# Nanobody variants against archaeal ribosomal protein uS10

Target, small ribosomal subunit protein uS10 from Archaea: MGKARIKLIGRDPKELDEVSKQIVEIAKGTGVPISGPIPLPTKKLIVATRKTPCGDGSDTYEKWQMRIHKRLIEIGGDERTLRQIMRVKVPDTVKIEITIS

Starting nanobody, numbered sequentially along its chain: DVQLVESGGGLVQPGGSLRLSCAASGFTSSLEEESWFRQAPGKEREFIGAILIRRPLMYYAVSEKGRFTISRDNSKNTLYLQMNSLRPEDTAVYYCAARKRLEISMSEKDVDYWGQGTLVTVSS

Here is the predicted structure of the unmutated complex.
């Protein structure tokens, strides 16, 4: 088992940092090598919504900007540690993507 | 009993995109994970990635990192595989799989339920 790259994705950087702390504590508790958490570039999403039907040259629409924050953690390959991480209760607003190499 | 039915396979040109679906029915409350596998002609079935049903957590084999994205619509009990930048070597039968236990495993041996598969052909 090589390495696991754990990417945390969410709208609230405080939640990401709290989840990152839990993952780091698990890795320290099991003794695997750990790197990070590293903040990755924030993604900006622009969503335009139409308030009125087309047919008025001055139609109103709203633009919403949503910021997607990311954190990257790398840990040594260890199935026991990954199973503990997968069992951690995490808010629905935090997405976890793991790449196992 | 749980039934898994894949759909969305077909012929696509290189560089194209395709989204596969896997509808789950029956006693789906017993499931903890769903995953995608594929089997190219003459090769063993290989793991693509998995998603936990009750949490937004996915894990992937490194070989397809960045081109394939797994998601799930829990209200429809439907698993998706979004495939982008398709290549001829992505030609395979794609299988939906489900597990009743939460495990970190890229092995097909601990899969509890399989779909019948859907063929994806990437060719000009």

All structures here were predicted, and every binding outcome was computed from them rather than measured.

## 1. Arg55→Lys, Leu57→Ile

The Arg55→Lys, Leu57→Ile variant was a far better predicted binder than the starting design and became the incumbent. In the binder's CDR2, Arg55 had hydrogen-bonded to the backbone of target Met86 and Val88; lysine kept both bonds and added the backbone of Arg87. Its compact ammonium group may suit the carbonyls exposed where a helix ends. Ile57, like leucine, lay against target Met86 and Ile96, while binder Pro56 shifted from target Lys95 to Val90. Either mutation could have driven the gain.

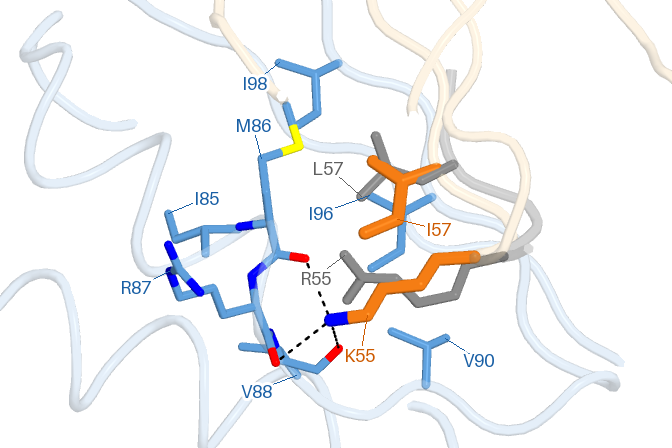
Arg55→Lys and Leu57→Ile, with old side chains gray, new ones orange, and target residues including Met86, Arg87, Val88 and Ile96 blue. Throughout, dashed lines are the polar contacts of just the one model drawn; the text goes by what most predictions agree on, which may be fewer bonds.

## 2. Met58→Thr, Glu103→Ser, Ile104→Phe

Relative to the incumbent, Met58→Thr, Glu103→Ser and Ile104→Phe lowered predicted affinity and were dropped. Thr58 kept the backbone hydrogen bonds to target Ile96 and Ile98 but lost methionine's packing against Lys95 and Glu97. In CDR3, Ser103 gave up a salt bridge to target Arg83, and Phe104 traded that residue for Ile100. Binder Leu52 and Met106 also lost contacts, so no single cause stood out.

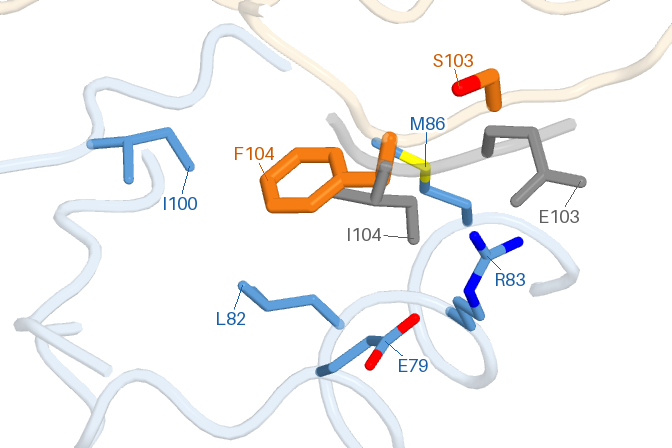
Ile104→Phe and Glu103→Ser beside target Leu82, Arg83, Met86 and Ile100.

## 3. Leu52→Ala, Tyr59→Phe, Glu103→Met

Much weaker binding was computed for Leu52→Ala, Tyr59→Phe and Glu103→Met, and the incumbent stayed. The variant could not be placed reliably on the target. Previously, Leu52 had touched target Met86, Tyr59 had covered Met86, Ile98 and Ile100, and Glu103 had paired with Arg83. Removing bulk, a hydroxyl and a charge together left the cause open.

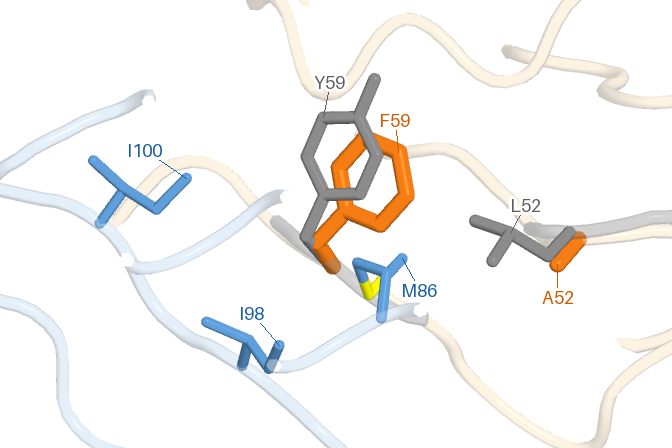
Tyr59→Phe and Leu52→Ala near target Met86, Ile98 and Ile100.

## 4. Ile57→Leu, Met58→Ser

The Ile57→Leu, Met58→Ser variant was modelled as a far worse binder than the incumbent. Leu57 reached target Ile98 as well as Met86 and Ile96, while Ser58 retained only backbone bonds. The cost may have come from lost methionine packing or from losing isoleucine's β-branch, which favors an extended strand.

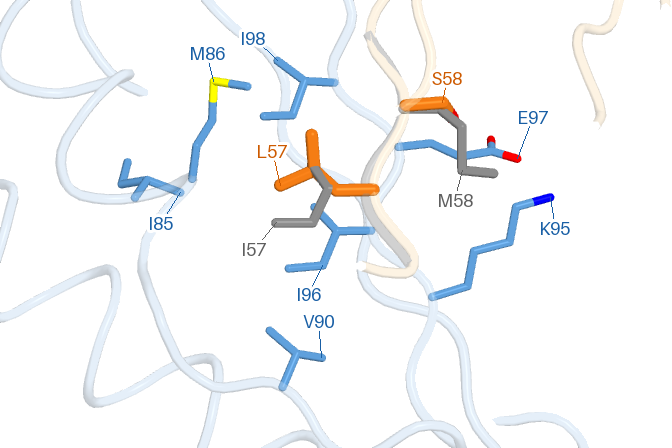
Ile57→Leu and Met58→Ser with target Met86 and Lys95 through Ile98.

## 5. Met58→Leu, Tyr59→Trp

With the incumbent as baseline, Met58→Leu and Tyr59→Trp reduced expected affinity. Leu58 still met target Glu97 but no longer Lys95. Trp59 covered the same hydrophobic target residues as tyrosine, so its larger ring found no new partner.

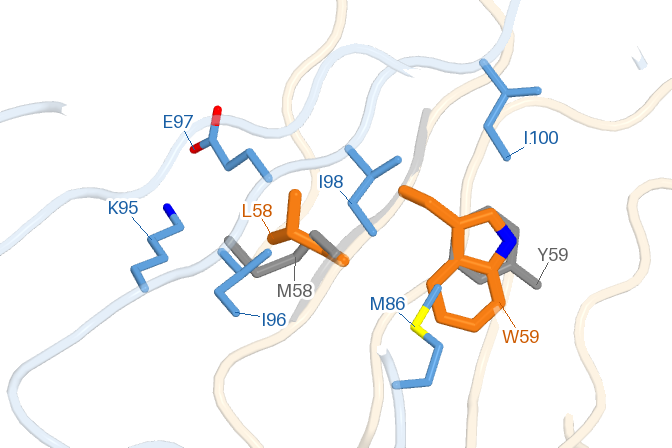
Met58→Leu and Tyr59→Trp among target Met86, Lys95, Glu97, Ile98 and Ile100.

## 6. Pro56→Ile

For Pro56→Ile, the computed result was much weaker binding. Proline had nestled against Val90 and Val94 in a target loop. Isoleucine kept the backbone bond to target Ile96 but left both valines for Lys95, suggesting that proline's fit against the loop, or its rigidity, mattered.

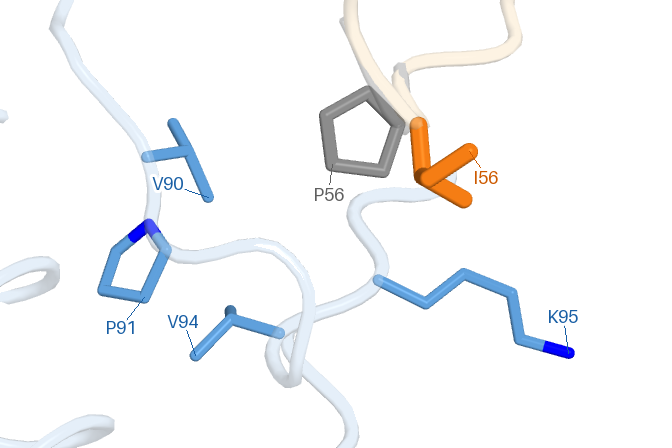
Pro56→Ile beside target Val90, Pro91, Val94 and Lys95.

## 7. Pro56→Trp, Met106→Trp

The Pro56→Trp, Met106→Trp variant was a poorer predicted binder than the incumbent. Trp56 lay along target Thr93, Val94 and Lys95 but missed Val90. In CDR3, Trp106 added target Glu79 and Leu82 to methionine's contact with Ile100. The broader coverage apparently did not make up for losing proline, although the two effects were not separated.

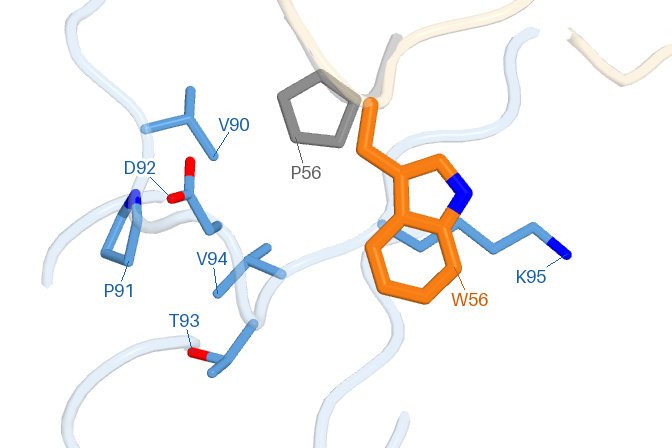
Pro56→Trp with target residues Val90 through Lys95.

## 8. Pro56→Leu

Against the incumbent, Pro56→Leu lowered modelled affinity. Like isoleucine, leucine preserved the backbone bond and exchanged target Val90 and Val94 for Lys95. Hydrophobicity alone thus seemed unable to replace the proline ring, which was retained.

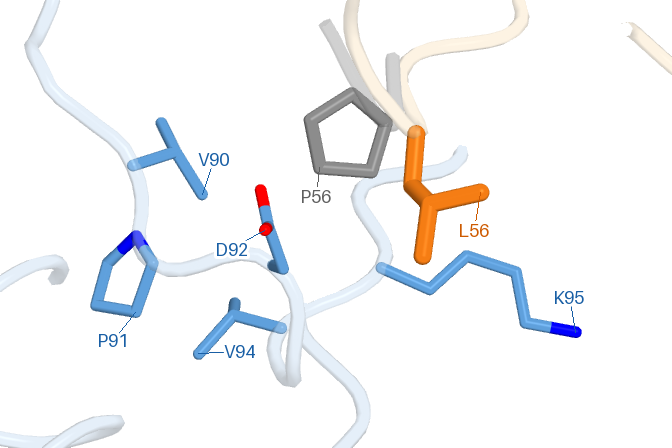
Pro56→Leu near target Val90, Val94 and Lys95.

## 9. Met106→Phe

Essentially unaltered binding was computed for Met106→Phe, so the incumbent stood. Both side chains rested on target Ile100, and the aromatic ring offered no evident advantage.

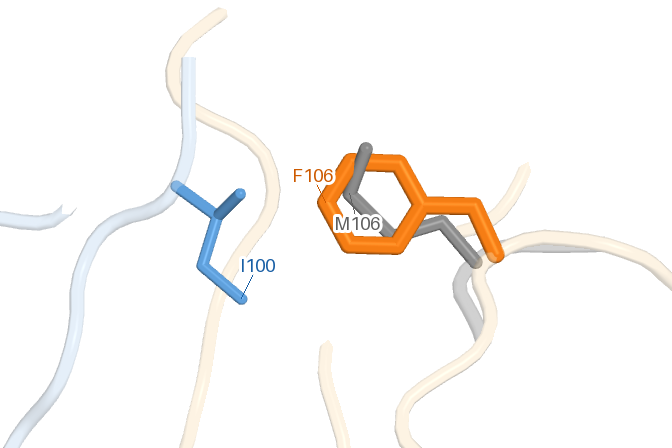
Met106→Phe beside target Ile100.

## 10. Lys55→Arg, Ile57→Leu, Met58→Ser

The variant carrying Lys55→Arg, Ile57→Leu and Met58→Ser was predicted to bind far worse than the incumbent. Arg55 leaned on target Arg87 instead of bonding to its backbone, and positions 57 and 58 behaved as in step 4. That pair had already fared very badly, so arginine's share could not be judged.

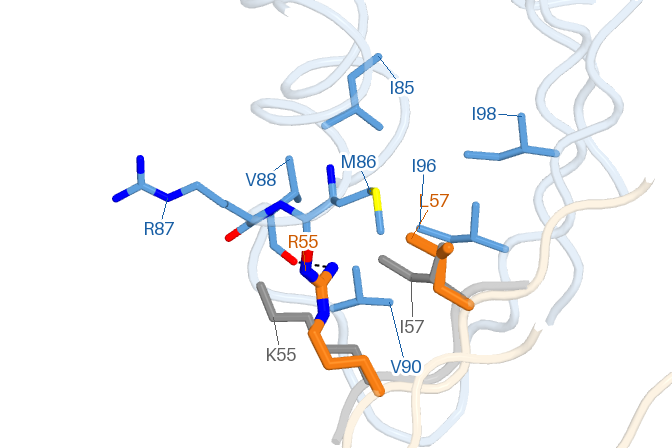
Lys55→Arg and Ile57→Leu with target Met86, Arg87, Val88, Ile96 and Ile98.

## 11. Met58→Ser, Ile104→Phe, Met106→Thr

Together, Met58→Ser, Ile104→Phe and Met106→Thr raised predicted affinity, giving a new incumbent. Ile104 had contacted Leu82, Arg83 and Met86 on the target helix; phenylalanine also reached Glu79 and the strand residue Ile100. Thr106 only grazed target Ile100, and Ser58 kept its backbone bonds without methionine's packing.

A ring bridging helix and strand plausibly helped, perhaps given room by the smaller residue at 106. However, Phe104 and Ser58 had each appeared in losing variants, so the credit belonged to the combination.

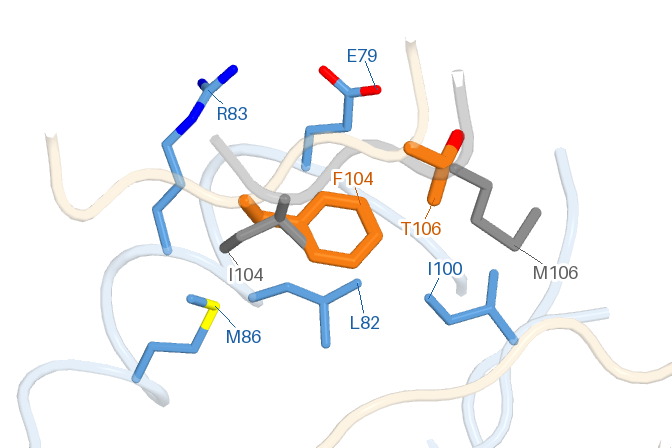
Ile104→Phe and Met106→Thr with target Glu79, Leu82, Arg83, Met86 and Ile100.

## 12. Lys55→Arg, Leu102→Val

Computed binding for Lys55→Arg with Leu102→Val was much weaker than the new incumbent's. Arg55 kept lysine's bonds to the backbone of target Arg87 and Val88 and added Met86, while binder position 102 remained marginal. Binder Glu103 gained a hydrogen bond to target Arg83, and Phe104 lost target Glu79. These contacts did not explain so large a drop, and showed that more hydrogen bonds need not mean a better design.

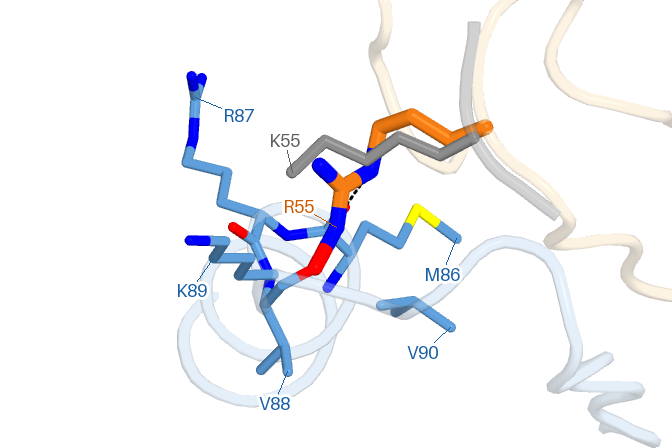
Lys55→Arg beside target Met86 through Val90.

## 13. Ser58→Leu, Glu103→Met, Phe104→Met

The Ser58→Leu, Glu103→Met, Phe104→Met variant was a far worse modelled binder than the incumbent. Leu58 picked up target Lys95, and position 103 made only glancing contact before and after. Met104 held target Leu82 and Met86 and gained Ile98, but lost Glu79, Arg83 and Ile100. Target Met86 also exchanged binder Tyr59 for Leu102. Losing the ring at 104 was a plausible but unisolated cause.

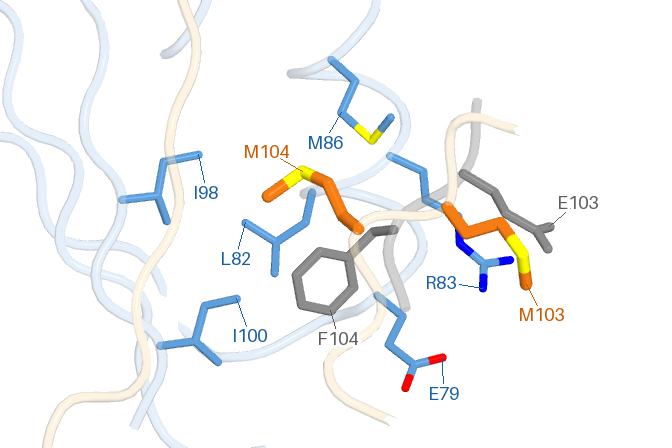
Phe104→Met and Glu103→Met among target Glu79, Leu82, Arg83, Met86, Ile98 and Ile100.

## 14. Glu33→Gln

Compared with the incumbent, Glu33→Gln increased expected affinity and was carried forward. This CDR1 glutamate had made no persistent contact, and glutamine merely brushed target Met86. Direct contact explained little; removing a charge beside a hydrophobic patch may have made that patch easier to bury.

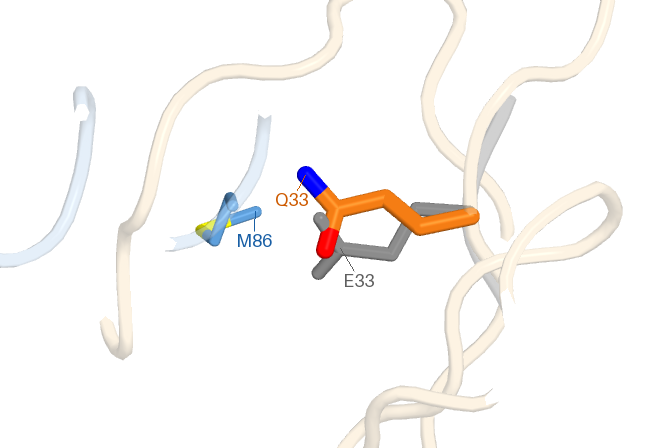
Glu33→Gln near target Met86.

## 15. Lys55→Gln, Pro56→Leu, Phe104→Asn

Far weaker binding was computed for Lys55→Gln, Pro56→Leu and Phe104→Asn, and they were discarded. No trustworthy pose emerged. The original residues had bonded to the backbone of target Arg87 and Val88, fitted against the loop valines, and bridged helix and strand. Pro56→Leu had been harmful alone, but the other mutations' contributions were unknown.

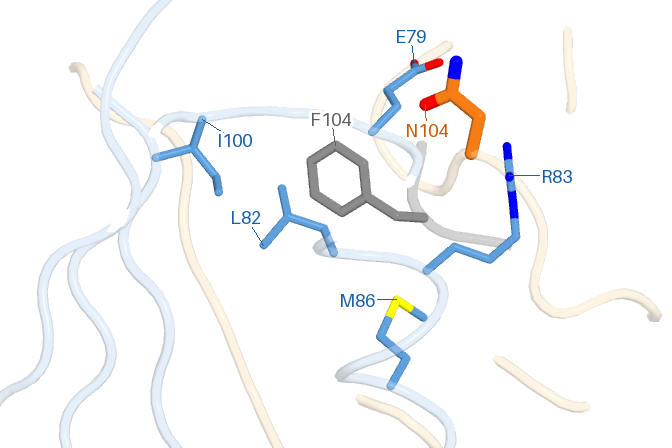
Phe104→Asn, overlaid on the earlier design's pose, with target Glu79, Leu82, Met86 and Ile100.

## 16. Tyr59→Arg

The Tyr59→Arg variant was a far worse predicted binder than the incumbent, and its placement was uncertain. Tyrosine had rested on target Met86 and Ile98. A flexible, charged side chain was probably a poor substitute for a ring on this nonpolar surface.

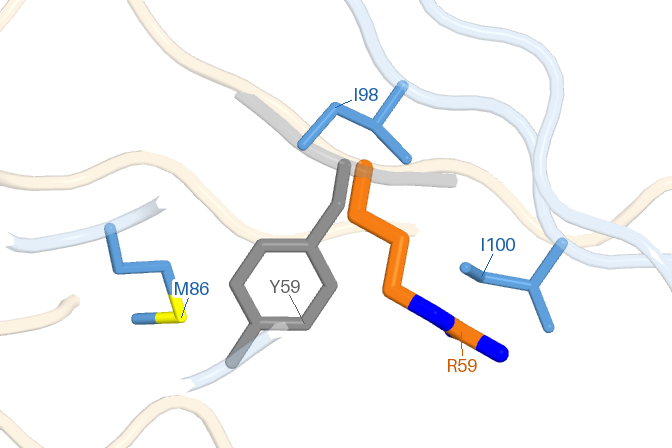
Tyr59→Arg, superimposed on the earlier design's pose, with target Met86, Ile98 and Ile100.

## 17. Gln33→Tyr, Leu52→Glu, Ile57→Phe

With the incumbent as baseline, Gln33→Tyr, Leu52→Glu and Ile57→Phe sharply lowered predicted affinity, leaving no dependable model of the complex. All three original residues had bordered target Met86, with Ile57 also touching Val90 and Ile96. A buried charge or crowding by the new rings could have been responsible.

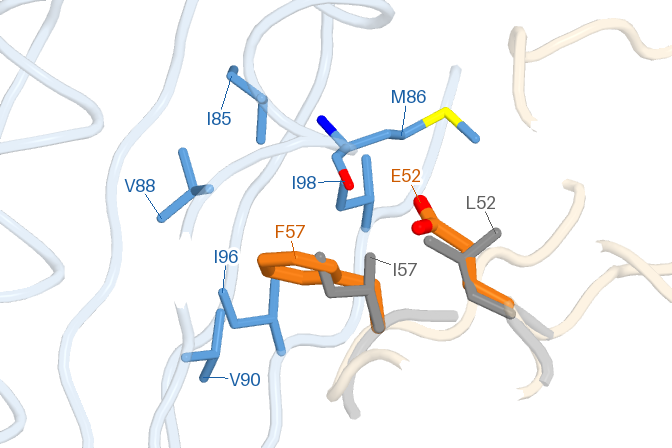
Ile57→Phe and Leu52→Glu, placed on the earlier design's pose, with target Met86, Val90 and Ile96.

## What the target wants from a binder

The best design came from step 14 and was predicted to bind far better than the start, with a confidently modelled interface. It carried Glu33→Gln, Arg55→Lys, Leu57→Ile, Met58→Ser, Ile104→Phe and Met106→Thr.

Its sequence: DVQLVESGGGLVQPGGSLRLSCAASGFTSSLEQESWFRQAPGKEREFIGAILIRKPISYYAVSEKGRFTISRDNSKNTLYLQMNSLRPEDTAVYYCAARKRLEFSTSEKDVDYWGQGTLVTVSS

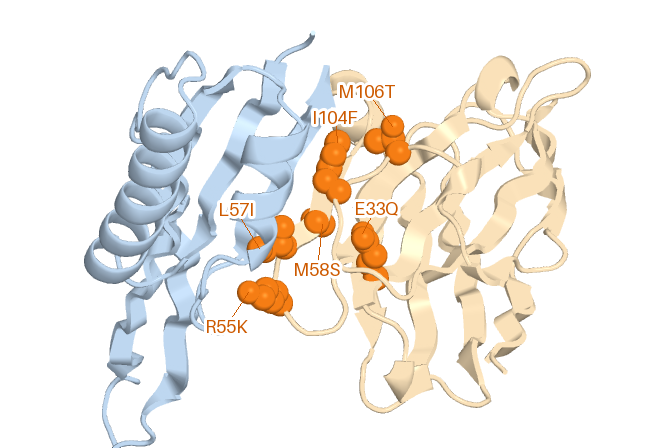
The whole final complex, with the target pale blue, the binder pale orange, and side chains differing from the start as orange spheres.

The predictions favored a binder that paired with the target's strand and covered the hydrophobic surface around target Met86. The backbones of binder Pro56, Ser58 and framework Tyr60 bonded to target Ile96, Ile98 and Ile100. Binder Leu52, Ile57, Tyr59 and Phe104 surrounded Met86 with aliphatic and aromatic side chains, while Lys55 bonded to the backbone at the end of the target helix.

Single mutations supported proline at binder position 56, tyrosine over arginine at 59, and neutral glutamine over glutamate at 33. Lysine at 55, isoleucine at 57 and phenylalanine at 104 were favored only within combinations, as were small polar residues at 58 and 106. The predictions argued against replacing Pro56, bringing charge onto the Met86 patch, or assuming that larger side chains and extra contacts would improve a design.